The starting design is a 67-residue helical minibinder against GFA, the glutathione-dependent formaldehyde-activating enzyme from Pseudomonadota.

Target sequence: MQYLYGKCHCGAIRFRIRSAASRRVIDCNCSICFASGFLHVPVEHDDFELLEGGEHLTLYRFNTGIAEHTFCRVCGVKPFYRPRSHPHDYSVNLRCLDLPGANAFDVVAFDGKNWEENIQSFPQ

Starting binder: GPSKESRDNHFEFKVRHALPREFKRWVKKNYGPEALKDSKLMAKLYKEFKKKNYDKVRERVAKELAQ

Folding the sequences together gives this model.
Amino acid sequence: MQYLYGKCHCGAIRFRIRSAASRRVIDCNCSICFASGFLHVPVEHDDFELLEGGEHLTLYRFNTGIAEHTFCRVCGVKPFYRPRSHPHDYSVNLRCLDLPGANAFDVVAFDGKNWEENIQSFPQ
Amino acid sequence: GPSKESRDNHFEFKVRHALPREFKRWVKKNYGPEALKDSKLMAKLYKEFKKKNYDKVRERVAKELAQ
């Protein structure tokens, strides 16, 4: 079993995901995803493990409050969160993962500014 | 010693992390395993499951951390 390891910028938060968890990256254009520089790797709950730094996770909610946006309180980077589309699982920021190769993922655009209109075609 | 904010953040992550495993088991039992593939149904059901079960999970996690 292979893992991909990730962290925030300062290293206070460390996690891993099973390497087969996803090969698809979702580039959502909504304001918080854009502002956070967040590229979504969907990760099923059981494929995600927090290794260190749960005490450094600051929670932010807005709009419906369904999504649980979590940031490192030390450096401000958003390494993962629970998105509105799959609140029972995780979305991991591709930019926070230690990737062995640059071309392992397919980036797919999603128009999150118009979430209600486009959620039916949300990539999996 | 860790600050109140650190203890609160640690506790809240543990609560948020504990619920989905129980949720997925409940979905398999009540809707069958194919339901796990329906992202929209899963998100809708999770909101309802969390509302009904959050306090119980929160209590269990609190007891575990007090030990």

The structures and binding effects here are all computed, and only experiments could confirm them.

The binder sits on the target mainly through helix 1. Its early turns lie against target E55 and R73, while in the middle F13 rests on target L50 and L57, R16 pairs with target E68, and H17 meets target H45 and Y90. The far end reaches the target loop carrying P87, H88 and D89, where the binder's helix 3 also lands. Each mutant is made from the running best and compared with it.

The first mutant is H10->L + Y46->F + K50->R. H10 lies against target E55, Y46 covers target P87 and H88, and K50 forms a salt bridge with target E68, close to the like charge of R61. The combination is expected to help and becomes the running best. L10 now also reaches target G54, F46 and R50 keep their predecessors' contacts, and binder K47 picks up target I66. Snugger packing is a plausible reason, though no single edit can take the credit.

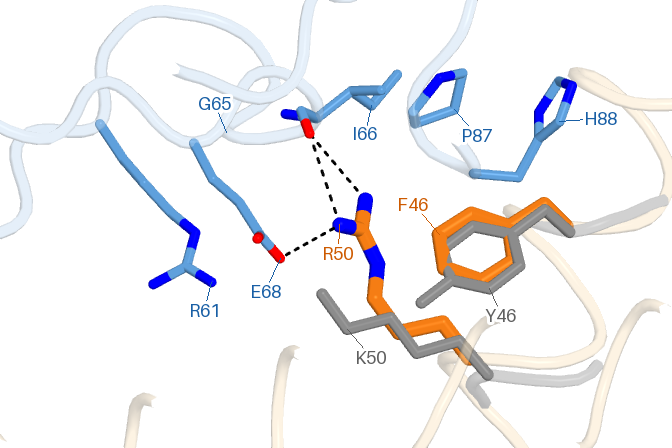
K50->R and Y46->F near target R61, E68, P87 and H88, with old side chains in gray, new ones in orange and target residues in blue. Here and below, any dashes link polar atoms that lie close in one sampled model; the discussion ignores those that don't recur across predictions.

A43->N replaces a helix 3 alanine that touches target P87. It is expected to make little difference, so alanine stays. The asparagine hydrogen-bonds to target H88 and the backbone of S85. Those bonds may only repay the cost of pulling water off the amide.

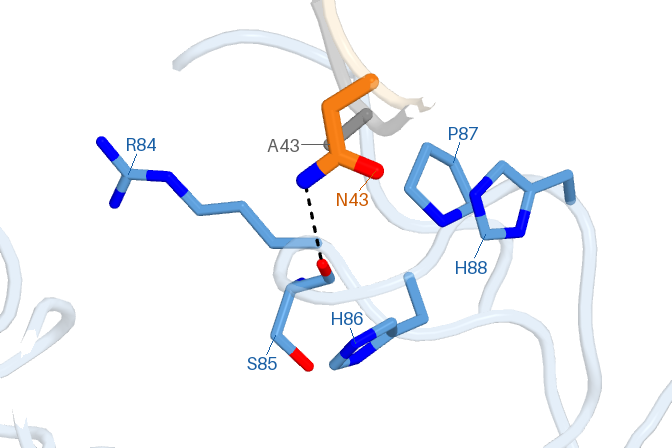
A43->N beside target S85, P87 and H88.

In N9->Y + R16->D, the old asparagine hydrogen-bonds to the backbone of target E55. The old arginine lies on target L59, pairs with E68 and makes a backbone hydrogen bond with R82. This mutant is expected to hurt badly, and it has no reliable docked structure. Aspartate would put a negative charge near target E68, a likely problem, although the bulky tyrosine could contribute.

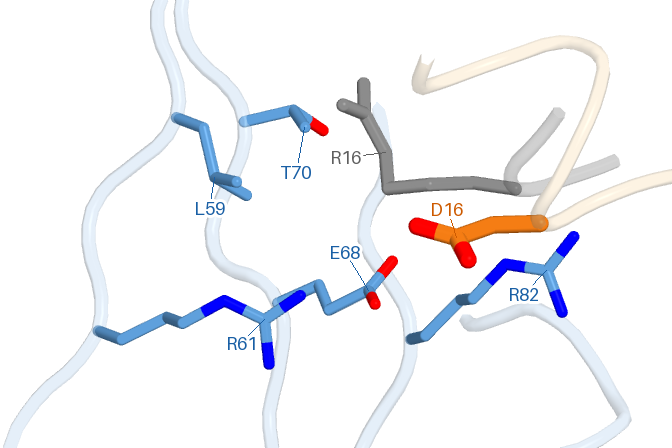
R16->D among target L59, E68 and R82.

S3->Y + F13->V changes a loop serine that only grazes target R73 and the phenylalanine seated on target L50 and L57. Together they are expected to hurt a great deal, leaving the binder's placement uncertain. I suspect the valine, which is short for that hydrophobic patch and less comfortable in a helix, but it is not tested alone.

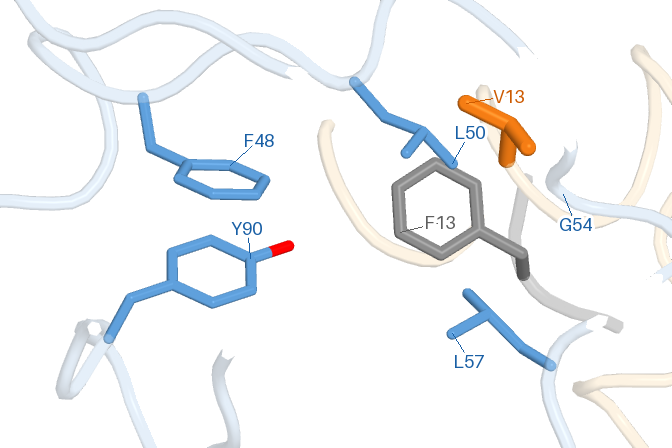
F13->V facing target F48, L50, L57 and Y90.

Next comes E5->K + F23->L + F46->W. E5 forms a salt bridge with target R73, F23 leans on target H88, and F46 covers target P87 and H88. The set is expected to hurt. K5 and L23 make only glancing contact, and W46 keeps target P87 but loses H88. A new hydrogen bond from binder S39 to target H86 apparently cannot offset the charge reversal, the thinner packing, or both.

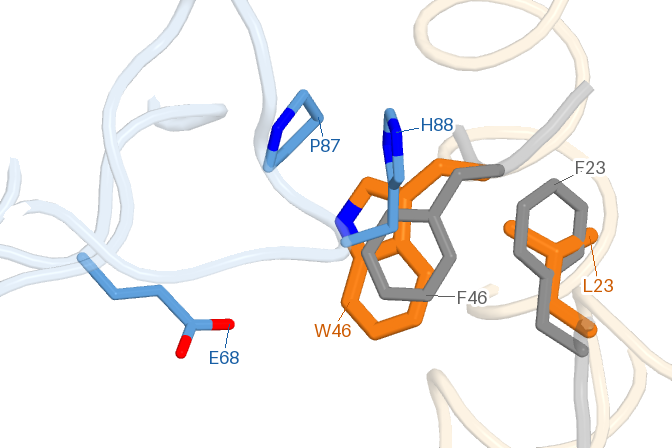
F46->W and F23->L around target P87 and H88.

N9->R alters the asparagine that sits against target E55 and bonds to its backbone. This edit is expected to help, and it is carried forward. Arginine keeps those interactions and extends along target R73, while binder E5 loses its salt bridge and S6 its hydrogen bond to that residue. The longer side chain may add enough packing to outweigh the like charges, but the contacts don't fully explain the gain.

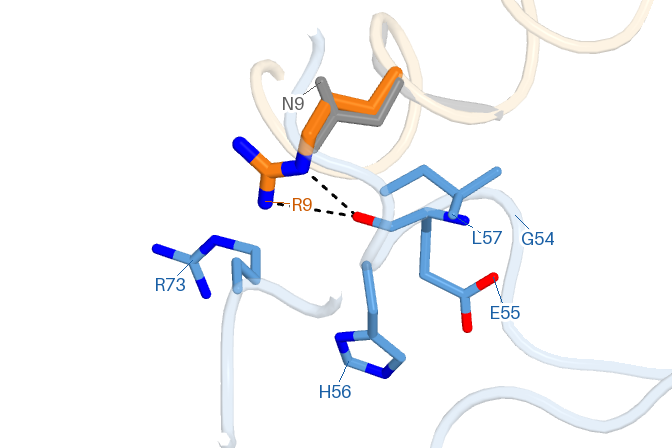
N9->R alongside target E55 and R73.

F13->M + F46->H swaps out the rings lying on target L50 and L57 and on target P87 and H88, respectively. Expect this one to hurt severely, with no convincing bound arrangement. Methionine is hydrophobic but flexible, and histidine is more polar than phenylalanine, so either could weaken the packing.

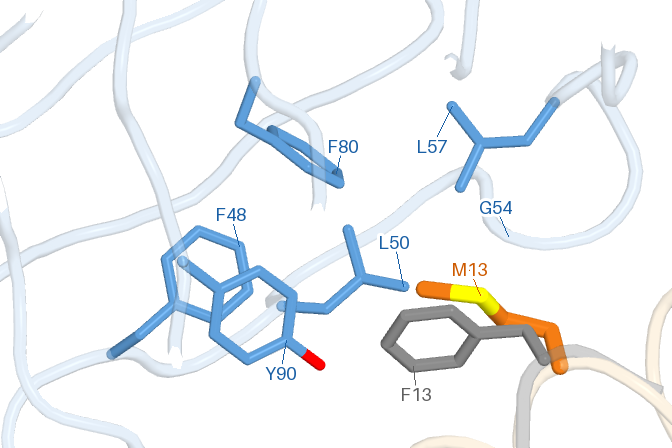
F13->M near target L50, L57 and F80.

R16->L + F46->E + K47->M edits the arginine at target L59 and E68, the ring on target P87 and H88, and the lysine lying across target I66. It is expected to hurt badly, and the new contacts cannot be read with confidence. Removing positive charges and adding a negative one probably suits the area around target E68 poorly, quite apart from the lost ring.

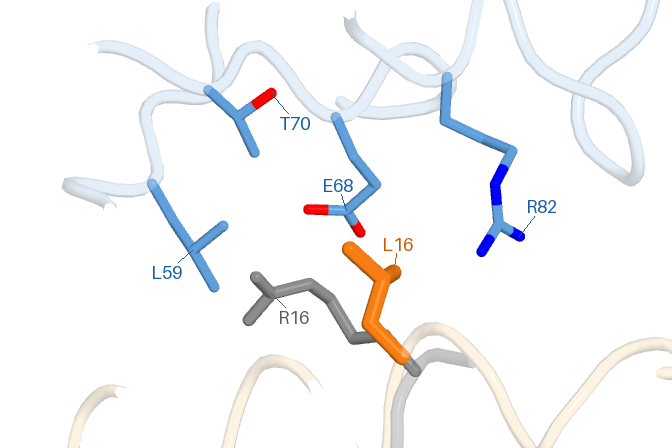
R16->L with target L59, E68, T70 and R82.

R16->L + H17->I + F46->H changes the same arginine and phenylalanine along with H17, which nestles against target H45 and Y90 and hydrogen-bonds with both. The trio is expected to hurt greatly, and the binder finds no dependable position. Leucine and isoleucine cannot make side-chain hydrogen bonds or salt bridges, which may matter here, though the change at binder position 46 clouds that reading.

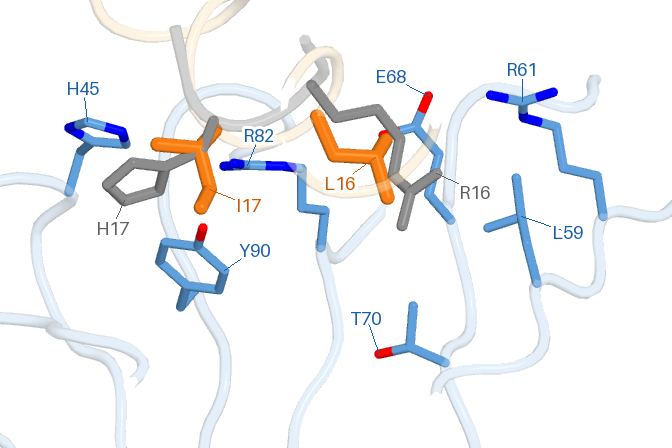
R16->L and H17->I opposite target H45, E68, R82 and Y90.

With H17->Q + F46->V, the contacts at stake are target H45 and Y90 for the histidine, and target P87 and H88 for the phenylalanine. The pair is expected to hurt substantially, giving no trustworthy complex. Glutamine can still hydrogen-bond and valine is still nonpolar, but neither offers a flat ring, so shape may be what is missing.

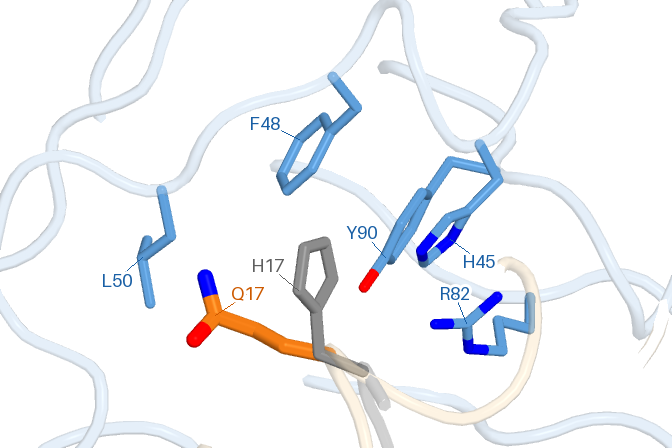
H17->Q near target H45 and Y90, with the mutant laid onto the earlier design's pose.

H17->S + R21->Y replaces the histidine at target H45 and Y90 and the arginine paired with target D46. This is expected to hurt badly as well, and how it would dock is unclear. Serine is probably too short to stand in for histidine, and tyrosine lacks the charge for a salt bridge. Binder F46 is intact, so edits to this stretch of helix 1 are enough for a large predicted loss.

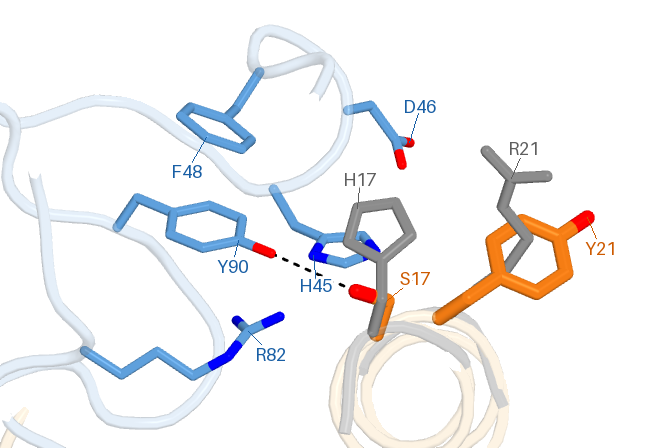
H17->S and R21->Y beside target H45, D46 and Y90.

R21->K + F46->L + R50->K keeps each charge as it is. R21 pairs with target D46, F46 covers target P87 and H88, and R50 engages target E68 and the backbone of I66. The mutant is expected to hurt severely and yields no credible binding geometry. The starting design docks with lysine at position 50, so that edit alone seems an unlikely explanation. Side-chain shape and reach probably matter beyond charge and hydrophobicity.

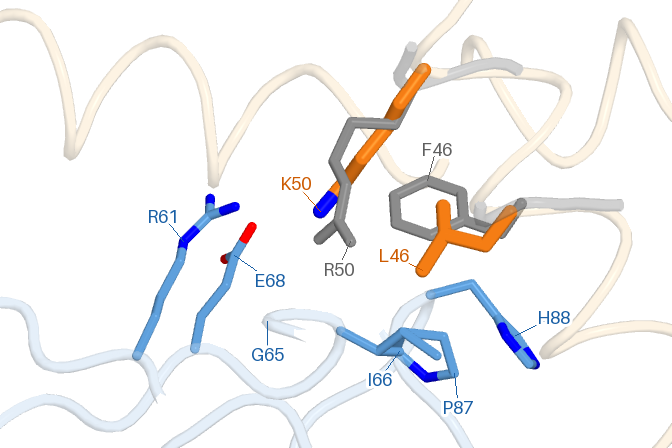
R50->K and F46->L near target I66, E68, P87 and H88, with the mutant superimposed on the earlier design's pose.

K24->Y replaces a helix 1 lysine that rests on target H88 and forms a salt bridge with D89. The swap is expected to hurt. Tyrosine keeps target H88, adds H45 and hydrogen-bonds to D89, and binder K40 settles against target Q120. Since the extra packing doesn't compensate, this single edit suggests that lysine's salt bridge is worth more here.

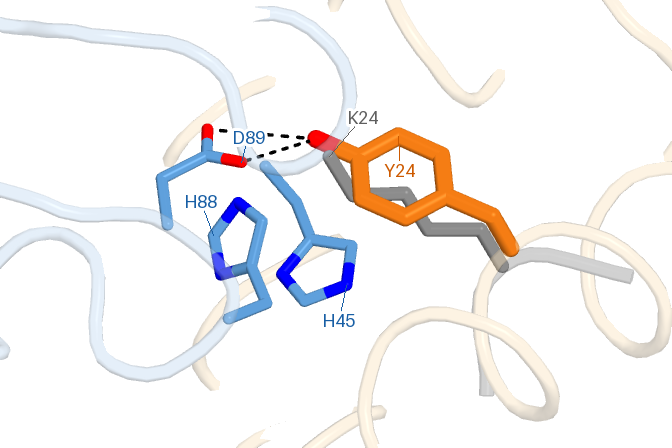
K24->Y against target H45, H88 and D89.

A43->T + F46->N changes the alanine on target P87 and the phenylalanine on target P87 and H88. It is expected to hurt. T43 makes no lasting contact and N46 holds only target H88. Binder M42 and K47 also lose their packing, although H17 gains a hydrogen bond to target H45 and R50 no longer sits near target R61. A looser helix 3 is the likely cost. Still, this mutant docks, so a ring at position 46 seems helpful but not indispensable.

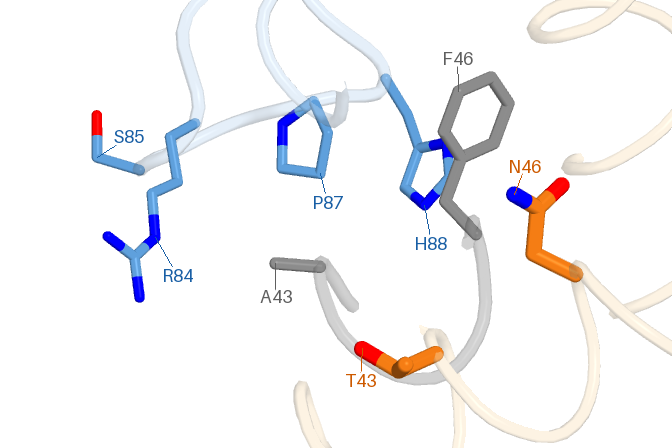
F46->N and A43->T near target R84, S85, P87 and H88.

K40->L + M42->A falls in helix 3, where K40 only brushes target Q120 and M42 lies on target H88. These edits are expected to help, and both join the running best. L40 packs against target W115, I119 and Q120, while A42 makes little contact. Binder L36 now meets target H88, and binder D38 and S39 hydrogen-bond to target Q120 and the S85 backbone, respectively. Meanwhile binder A43 leaves target P87, and binder F46 leaves target H88. Leucine's new hydrophobic patch is an appealing explanation, but the smaller alanine may also let the helix resettle.

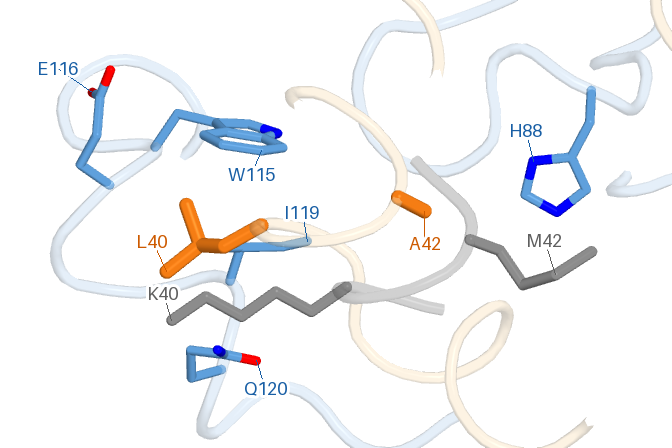
K40->L and M42->A by target H88, W115, I119 and Q120.

In K24->R + A43->S, the lysine touches target H88 and pairs with D89, and the alanine now sits against target I66 and R84. The mutant is expected to hurt badly. R24 keeps the lysine's contacts, but S43 only skims target S85 and P87. Hydrogen bonds from binder D38 to target Q120 and from binder K47 to the target T64 backbone disappear. Serine may unseat helix 3, though the arginine cannot be ruled out, and polar asparagine is tolerated at position 43 in an earlier design.

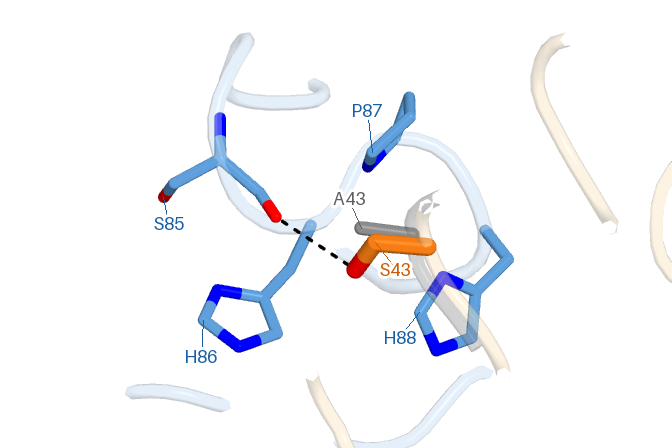
A43->S beside target S85, H86, P87 and H88, with the old binder laid onto the new pose.

S6->E + P20->A edits a serine against target E55 and a helix 1 proline against target H45, R82 and H88. This pair is expected to help and becomes the running best. E6 stays on target E55, and A20 keeps target R82 and H88. Binder R21 now rests on target H45, and K24 adds a salt bridge with target E44. Removing a proline may relax the helix and position those neighbors better, but neither edit is tested alone.

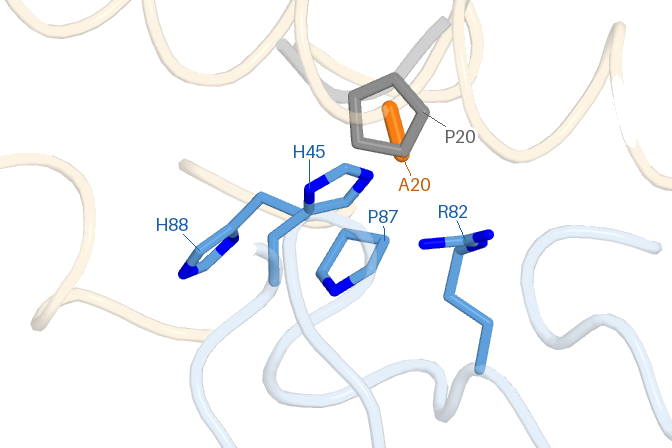
P20->A among target H45, R82, P87 and H88.

L10->R + K24->Q + D38->S involves the leucine on target G54 and E55, the lysine that touches target H88 and bridges E44 and D89, and a loop aspartate grazing target Q120. It is expected to hurt severely. R10 forms a salt bridge with target E55 but leaves G54, Q24 makes only faint contact, and S38 has no stable partner. Binder F13 gains target Y90. Losing the lysine's salt bridges is the likeliest cause, though the other edits may contribute.

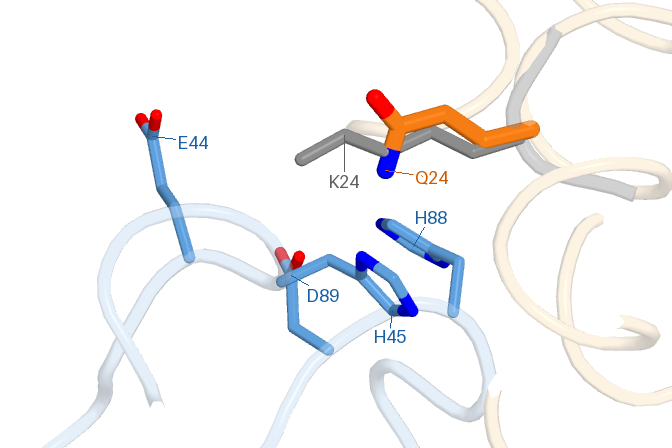
K24->Q facing target E44, H45, H88 and D89.

The best design overall carries S6->E + N9->R + H10->L + P20->A + K40->L + M42->A + Y46->F + K50->R. It is predicted to bind far better than the start, with a confidently modelled interface.

Final binder: GPSKEERDRLFEFKVRHALAREFKRWVKKNYGPEALKDSLLAAKLFKEFRKKNYDKVRERVAKELAQ

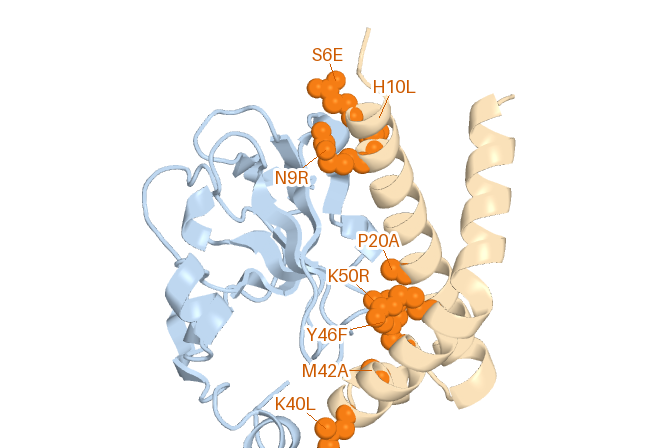
The whole final complex, with the target in pale blue, the binder in pale orange and side chains that differ from the start as orange spheres.

For this target, the predictions favor a helix 1 with phenylalanine at 13 on target L50 and L57, arginine at 16 paired with target E68, and histidine at 17 against target H45 and Y90. They also favor arginine at 9 along target E55 and lysine at 24 reaching target E44 and D89, the two choices backed by single edits. In helix 3 they favor leucine at 40 on target W115 and I119, alanine at 43, phenylalanine at 46 on target P87, and arginine at 50 by target E68. Leucine at 10 and alanines at 20 and 42 belong to favorable combinations too.

The predictions argue against removing the positive charges that face the target's acidic residues, and against replacing the rings at binder positions 13, 17 and 46, even with fairly similar side chains. Most of those changes come bundled with others, so the warning is firmer for the group than for any one position.